# Side-chain changes in a nanobody against a CHC2-type zinc finger protein

A tryptophan on a helix lay at the centre of the modelled binding site on the target, a zinc finger CHC2-type domain-containing protein from the SAR202 cluster. All structures and binding effects were predicted by computation, and none was measured.

Target sequence: MSHDLIASIEKEIWNRCGGDPWSRNGELRFLCPAHEDTKPSARWNQQKKVWYCDACGTGGGFIDLAKRFEIETPVRTSK

Starting nanobody: DVQLQASGGGSVQAGGSLRLSCVASQNIFDNYLMGWYRQVPGSQRERVALISSYYSELAGSVEGRFTISRDNAKNSIYLQMNNLKPEDSAVYYCRATDDDDYWGQGTQVTVSS

Modelled complex:
Amino acid sequence: MSHDLIASIEKEIWNRCGGDPWSRNGELRFLCPAHEDTKPSARWNQQKKVWYCDACGTGGGFIDLAKRFEIETPVRTSK
Amino acid sequence: DVQLQASGGGSVQAGGSLRLSCVASQNIFDNYLMGWYRQVPGSQRERVALISSYYSELAGSVEGRFTISRDNAKNSIYLQMNNLKPEDSAVYYCRATDDDDYWGQGTQVTVSS
């Protein structure tokens, strides 16, 4: 169940990477969904399943990112 | 320092199958984006398939015929190539990225009609 959600998140990250996807220090880079930017300022940590934008300071867990990508999630709140 | 070893190339008749393997010198799946590329002489390297921790994608020209997969216990990714066509003939390279690009040695695939 969570693997399907993570796969959907990573698919959308790939769509937002501004070119070929790449990893830096274990993190995929992508255009932040929380602000307008021309550079992929957001990072997704594949191991910890969290994200953060270096430009605007927004971040969270994978449920937060899934909601921002408008991917259907099974939880109403997260711990 | 990641070292990548690609294998499994060879000659096969059209319609045949091959399975390419790429073994990494250390655990690659928690931290890396991995993939397969191919190149014929006189052309640019073409992306064939990419895989991250949970998501993978194939180039449209091979979708439905090729499958990319991973085996974390063996630090390996694989490219299963079915229904091979002469236009699939190329040197195939595996790639891993984390800060730097790491490329394996190419493995030749030759498909005869």
């Amino acid at each position: 169940m969570s693997h399907d959600l993570i796969a959907s998140i990573e698919k959308e990250i790939w769509n937002r990477c501004g070119g070929d996807p790449w990893s830096r220090n274990g993190e995929l880079r992508f255009l932040c969904p929380a602000h307008e930017d021309t550079k992929p300022s957001a990072r997704w940590n594949q191991q910890k399943k969290v994200w953060y934008c270096d430009a605007c300071g927004t971040g969270g867990g994978f449920i937060d990112l899934a909601k921002r990508f408008e991917i259907e999630t099974p939880v109403r709140t997260s711990k | 320092d990641v070292q990548l070893q690609a294998s499994g190339g060879g000659s096969v008749q059209a319609g045949g199958s091959l399975r390419l393997s790429c073994v990494a010198s250390q655990n690659i799946f928690d931290n890396y984006l991995m993939g397969w590329y191919r190149q014929v002489p006189g052309s640019q390297r073409e992306r064939v398939a990419l895989i991250s921790s949970y998501y993978s994608e194939l180039a449209g020209s091979v979708e439905g015929r090729f499958t990319i997969s991973r085996d974390n216990a063996k630090n390996s990714i694989y490219l299963q190539m079915n229904n091979l066509k002469p236009e699939d003939s190329a040197v195939y390279y595996c790639r891993a990225t984390d800060d730097d690009d790491y490329w394996g040695q190419g493995t030749q695939v030759t498909v005869s009609s």

Residues are numbered sequentially along each chain, without an antibody scheme. Initially, binder Leu33 and much of CDR2 surrounded target Trp14 and neighbouring Glu10, while CDR3 met target Ser23 to Gly26. Every change was made in the binder, and each mutant was compared with the template, the best design up to that point.

## Mutant 1

Ser53Asn/Asp98Asn/Asp99Tyr made predicted binding much weaker, and no reliable complex emerged. Ser53 had hydrogen-bonded to target Glu10 and Gln46, Asp98 had bonded to the target backbone, and Asp99 had formed a salt bridge with target Arg24. Disrupting this polar network was a plausible cause.

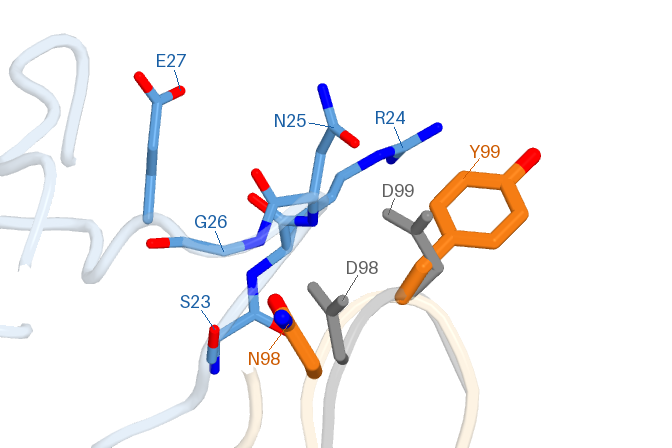
Asp98Asn/Asp99Tyr is overlaid on the template pose near target Ser23 to Glu27, with old side chains gray, new ones orange and target residues blue. In every panel, a dashed line is a polar contact in that particular model; a bond that most other predictions lack is treated as absent in the text.

## Mutant 2

With Asn31Tyr/Leu50Gly/Tyr55Asp, the modelled interaction became far weaker, leaving the binder's placement uncertain. Asn31 had touched target Gly26, while Leu50 and Tyr55 had covered target Trp14. The changes probably uncovered the indole and brought a negative charge close to target Glu10.

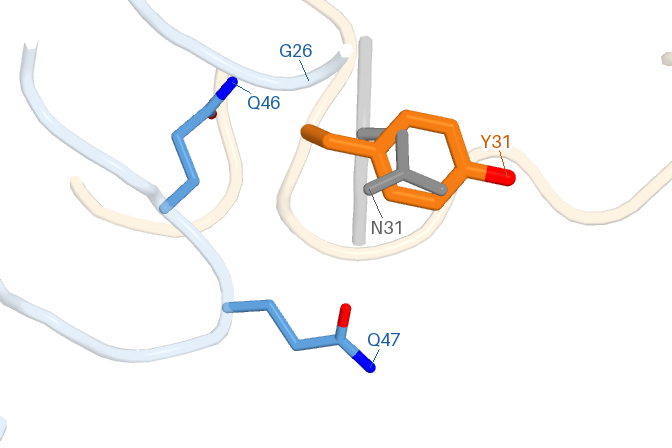
Asn31Tyr is overlaid on the template pose near target Gly26, Gln46 and Gln47.

## Mutant 3

Leu33Ile/Thr97Leu gave stronger predicted binding and became the template. Ile33 kept the contacts with target Trp14 and Pro21 and exchanged Trp22 for Leu28. Whereas Thr97 had only grazed the target, Leu97 rested against target Pro21 and hydrogen-bonded through its backbone to Ser23. Binder Asp98 shifted from target Asn25 and Gly26 to Ser23. Better nonpolar fit and backbone pairing may have helped, although neither change was tested alone.

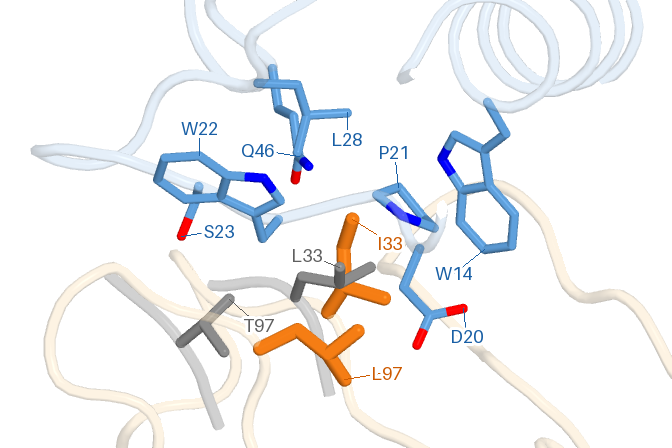
Leu33Ile/Thr97Leu is shown with target Trp14, Pro21, Trp22, Ser23 and Leu28.

## Mutant 4

For Leu50Val/Ser53Arg, predicted binding was much weaker, with no dependable pose. Leu50 had contacted target Trp14 and Pro21, whereas Ser53 only brushed target His3 and Gln46 in this template. A long, charged arginine may not have fitted the space serine occupied.

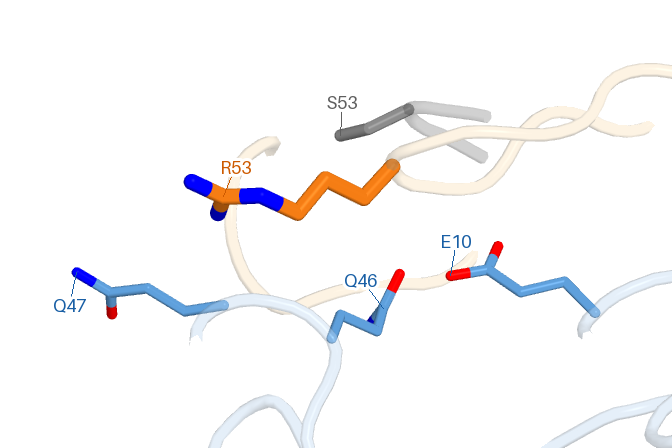
Ser53Arg is shown with target Glu10, Gln46 and Gln47.

## Mutant 5

Leu50Val/Ser52Leu/Arg95Tyr strengthened the modelled interaction, and all three changes were carried forward. Leu52 replaced serine's hydrogen bond to target Glu10 with packing and stayed against Trp14, which Val50 also touched. Tyr95 made no persistent contact, and target Asp20 lost its bonds to binder Arg95, Arg47 and Tyr37.

A more hydrophobic surface beside the indole may have outweighed these losses. Because valine was accepted here, Ser53Arg was the likelier liability in mutant 4.

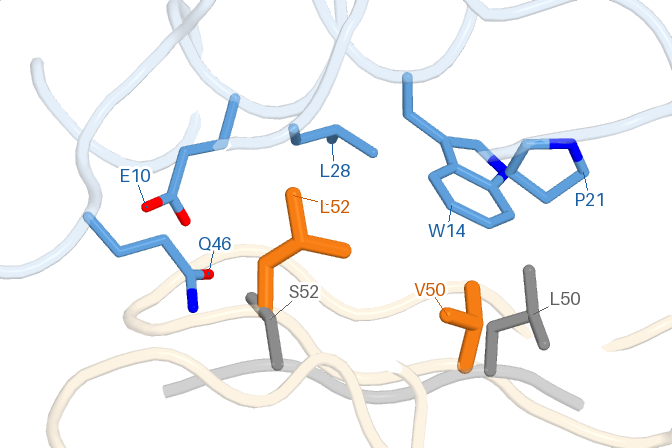
Leu50Val/Ser52Leu is shown with target Glu10, Trp14, Pro21 and Leu28.

## Mutant 6

Tyr55Arg alone left predicted binding far weaker, and the binder could not be placed reliably. Tyr55 had lain along target Ala7, Glu10, Lys11 and Trp14, with a backbone hydrogen bond to Glu10. This helix face apparently suited an aromatic ring better than a flexible cation, which target Lys11 could repel.

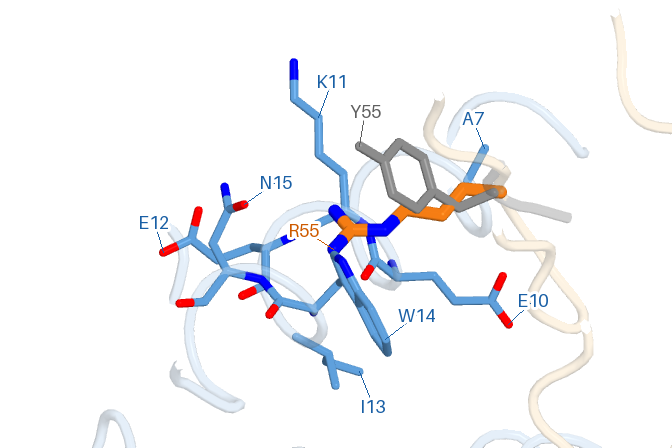
Tyr55Arg is overlaid on the template pose near target Ala7, Glu10, Lys11 and Trp14.

## Mutant 7

After Leu52Ser/Asp98Trp, the modelled interaction was much weaker and its geometry unresolved. Leu52 had leaned on target Glu10 and Trp14, and Asp98 had bonded to the backbone of target Gly26. Earlier templates had accommodated Ser52, so the bulky tryptophan may have compounded the loss of leucine.

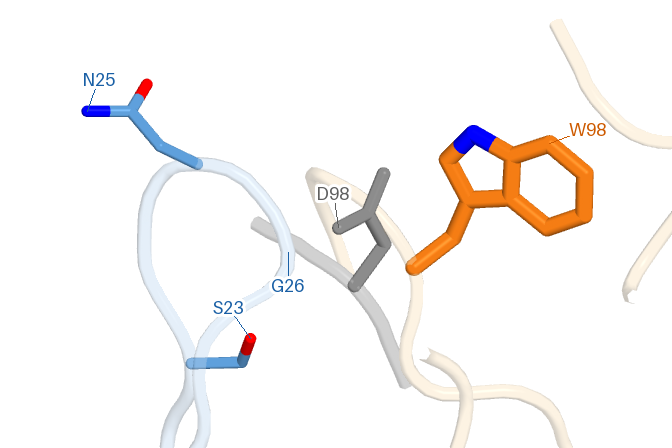
Asp98Trp is overlaid on the template pose near target Ser23, Asn25 and Gly26.

## Mutant 8

Tyr55Trp/Asp99Glu weakened predicted binding. Trp55 retained tyrosine's partners, while Glu99 traded a hydrogen bond to target Asn25 for a backbone bond to Ser23 and a salt bridge with Arg24. However, binder Leu52, Ser53 and Leu97 lost packing against target Trp14, Gln46 and Trp22, respectively, suggesting that the larger side chains displaced their neighbours.

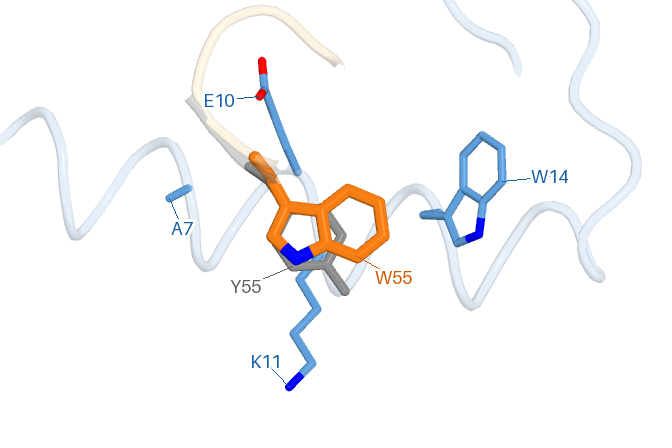
Tyr55Trp is shown with target Ala7, Glu10, Lys11 and Trp14.

## Mutant 9

With Val50Ala/Tyr54Phe, the modelled interaction got weaker. Ala50 still touched target Trp14, and Phe54 kept target His3, Ile6, Ala7 and Glu10 while adding Lys49. The contacts did not explain the decline, though thinner coverage of the indole or the missing hydroxyl may have mattered.

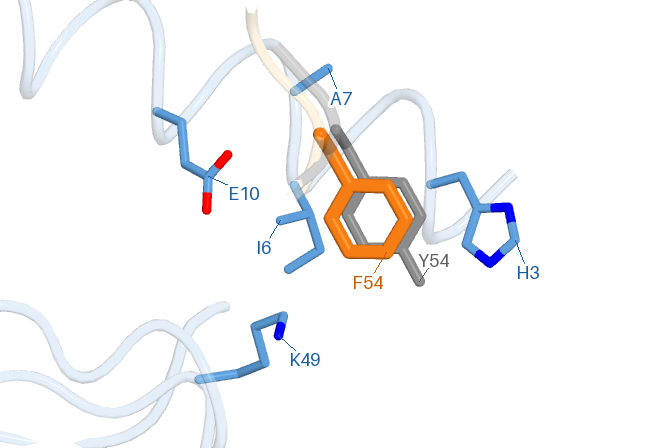
Tyr54Phe is shown with target His3, Ile6, Ala7, Glu10 and Lys49.

## Mutant 10

Asp30Gln/Leu52Gln/Asp98Ser produced much weaker predicted binding and no well-defined complex. The original residues had contacted target Gln47, the Glu10 and Trp14 pair, and Gly26, respectively. A polar amide in place of leucine beside the indole was one possible cause.

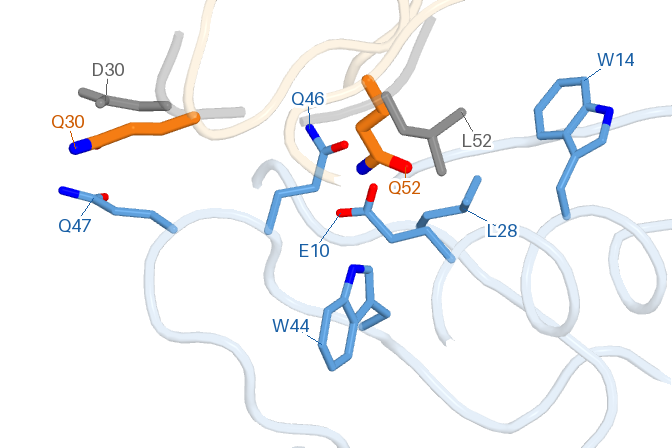
Asp30Gln/Leu52Gln is overlaid on the template pose near target Glu10, Trp14 and Gln47.

## Mutant 11

Leu52Asp by itself made the modelled interaction far weaker, with no credible pose. Leucine had sat against target Glu10 and Trp14, where a carboxylate would probably repel the former and offer little nonpolar surface to the latter.

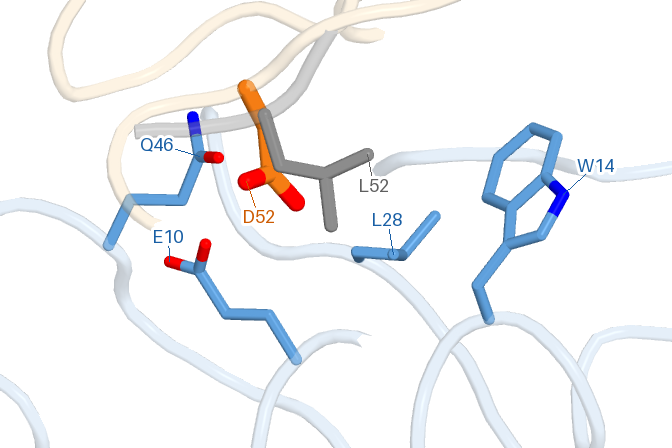
Leu52Asp is overlaid on the template pose near target Glu10, Trp14 and Leu28.

## Mutant 12

For Glu57Ile, predicted binding was much weaker. Glu57 had scarcely reached target Trp14. Ile57 settled against it, but binder Leu52 switched from target Trp14 to Leu28, and binder Ser53 lost its packing on target Gln46. The new hydrophobic contact seemed to come at the expense of more useful ones.

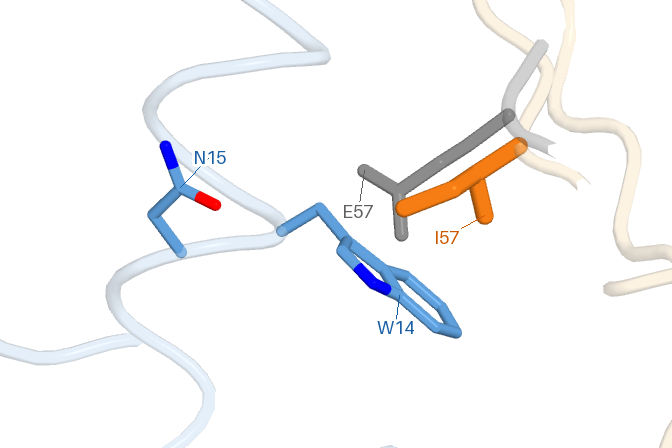
Glu57Ile is shown with target Trp14 and Asn15.

## Mutant 13

Tyr54Trp led to a weaker modelled interaction. Like tyrosine, Trp54 contacted target His3, Ile6 and Ala7 and bonded through its backbone to Glu10. These unchanged partners offered no explanation, although the larger ring may have fitted less well.

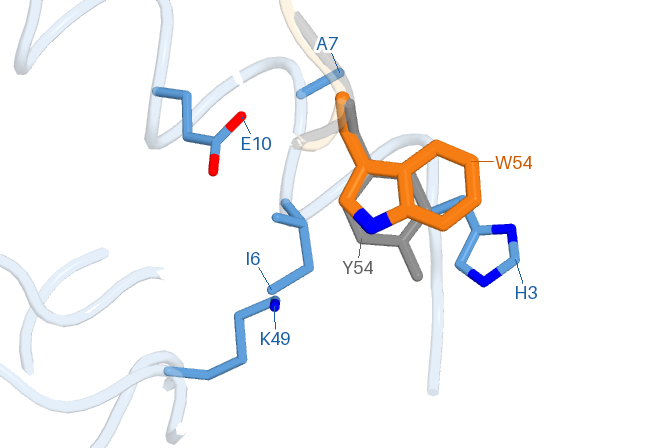
Tyr54Trp is shown with target His3, Ile6, Ala7 and Glu10.

## Mutant 14

Following Asp30Asn/Leu52Trp/Ser53Tyr, predicted binding was far weaker and no trustworthy arrangement was found. Asp30 had touched target Gln47, Leu52 had adjoined target Trp14, and Ser53 had hydrogen-bonded to target Glu10 and Gln46. Two adjacent large rings probably overcrowded this region.

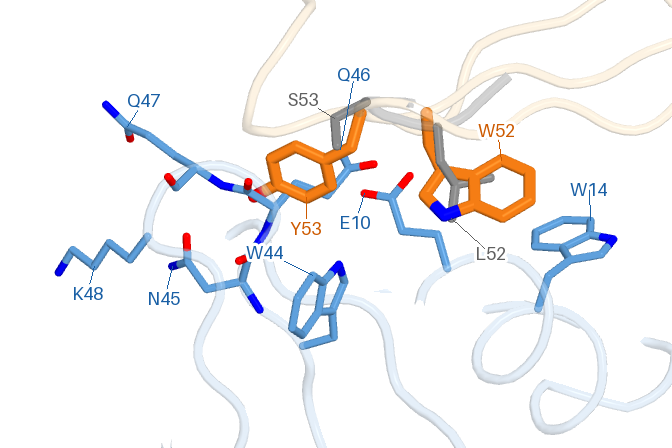
Leu52Trp/Ser53Tyr is overlaid on the template pose near target Glu10, Trp14 and Gln46.

## Mutant 15

Asp98Tyr made predicted binding much stronger and was adopted into the template. Aspartate had hydrogen-bonded to the backbone of target Gly26, whereas Tyr98 lay against that glycine and bonded through its own backbone to target Ser23. Binder Asn31 gained hydrogen bonds to target Gly26, Asn45 and Gln46, while binder Asp30 loosened from target Gln47. Glycine leaves its backbone accessible to a flat ring, and such packing may have helped seat both CDR3 and CDR1.

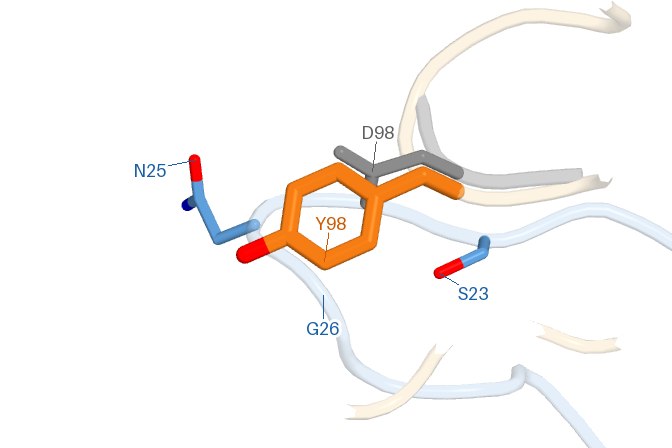
Asp98Tyr is shown with target Ser23, Asn25 and Gly26.

## Mutant 16

With Asp30Glu/Ile33Met, the modelled interaction weakened. Position 30 remained peripheral. Met33 kept target Trp14 but exchanged Leu28 for Pro21, and the indole lost binder Leu52 while gaining a hydrogen bond from binder Glu57. Branched isoleucine may have supported this cluster better than flexible methionine.

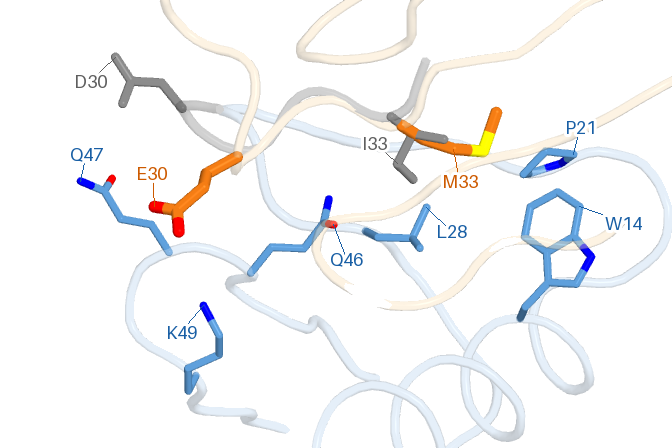
Asp30Glu/Ile33Met is shown with target Trp14, Pro21, Leu28 and Gln47.

## Mutant 17

Tyr32Gly/Tyr54His resulted in weaker predicted binding. Gly32 preserved the backbone bond to target Gln46. His54 gained target Asp4 but lost tyrosine's hydrogen bond to His3 and its packing against His3 and Lys49. Either the smaller ring or a more flexible CDR1 could have been responsible.

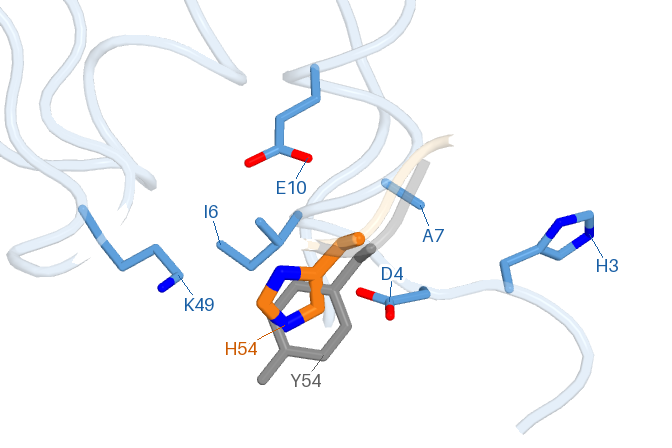
Tyr54His is shown with target His3, Asp4, Ile6, Ala7 and Lys49.

## Final design and target preferences

Mutant 15 was the best design overall, carrying Leu33Ile/Leu50Val/Ser52Leu/Arg95Tyr/Thr97Leu/Asp98Tyr. Its predicted binding was much stronger than that of the starting nanobody, and its interface was modelled with confidence.

Final sequence: DVQLQASGGGSVQAGGSLRLSCVASQNIFDNYIMGWYRQVPGSQRERVAVILSYYSELAGSVEGRFTISRDNAKNSIYLQMNNLKPEDSAVYYCYALYDDDYWGQGTQVTVSS

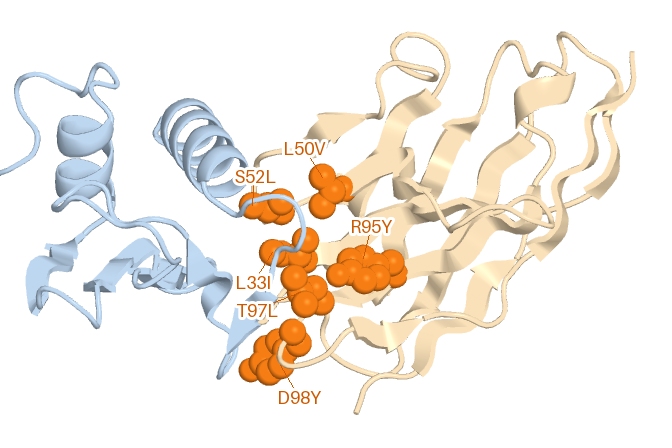
The final complex is shown with the target pale blue, the binder pale orange and side chains that differ from the start as orange spheres.

The predictions favoured medium-sized aliphatic side chains around target Trp14, supplied by binder Ile33, Val50 and Leu52. Along the target helix, they favoured tyrosines at binder positions 54 and 55, next to a small Ser53 linking target Glu10 and Gln46. Across target Pro21 to Gly26, they favoured binder Leu97 and Tyr98, supported by hydrogen bonds from binder Asn31 and Asp99. Of the retained changes, only Asp98Tyr was tested in isolation.

In the binder, the predictions disfavoured aspartate at 52, tryptophan at 54, arginine at 55 and isoleucine at 57. Combined changes also argued, less directly, against enlarging Ser53, placing glutamine or tryptophan at 52, or shrinking position 50 below valine. Added contacts tended not to help when they disturbed the existing packing around target Trp14.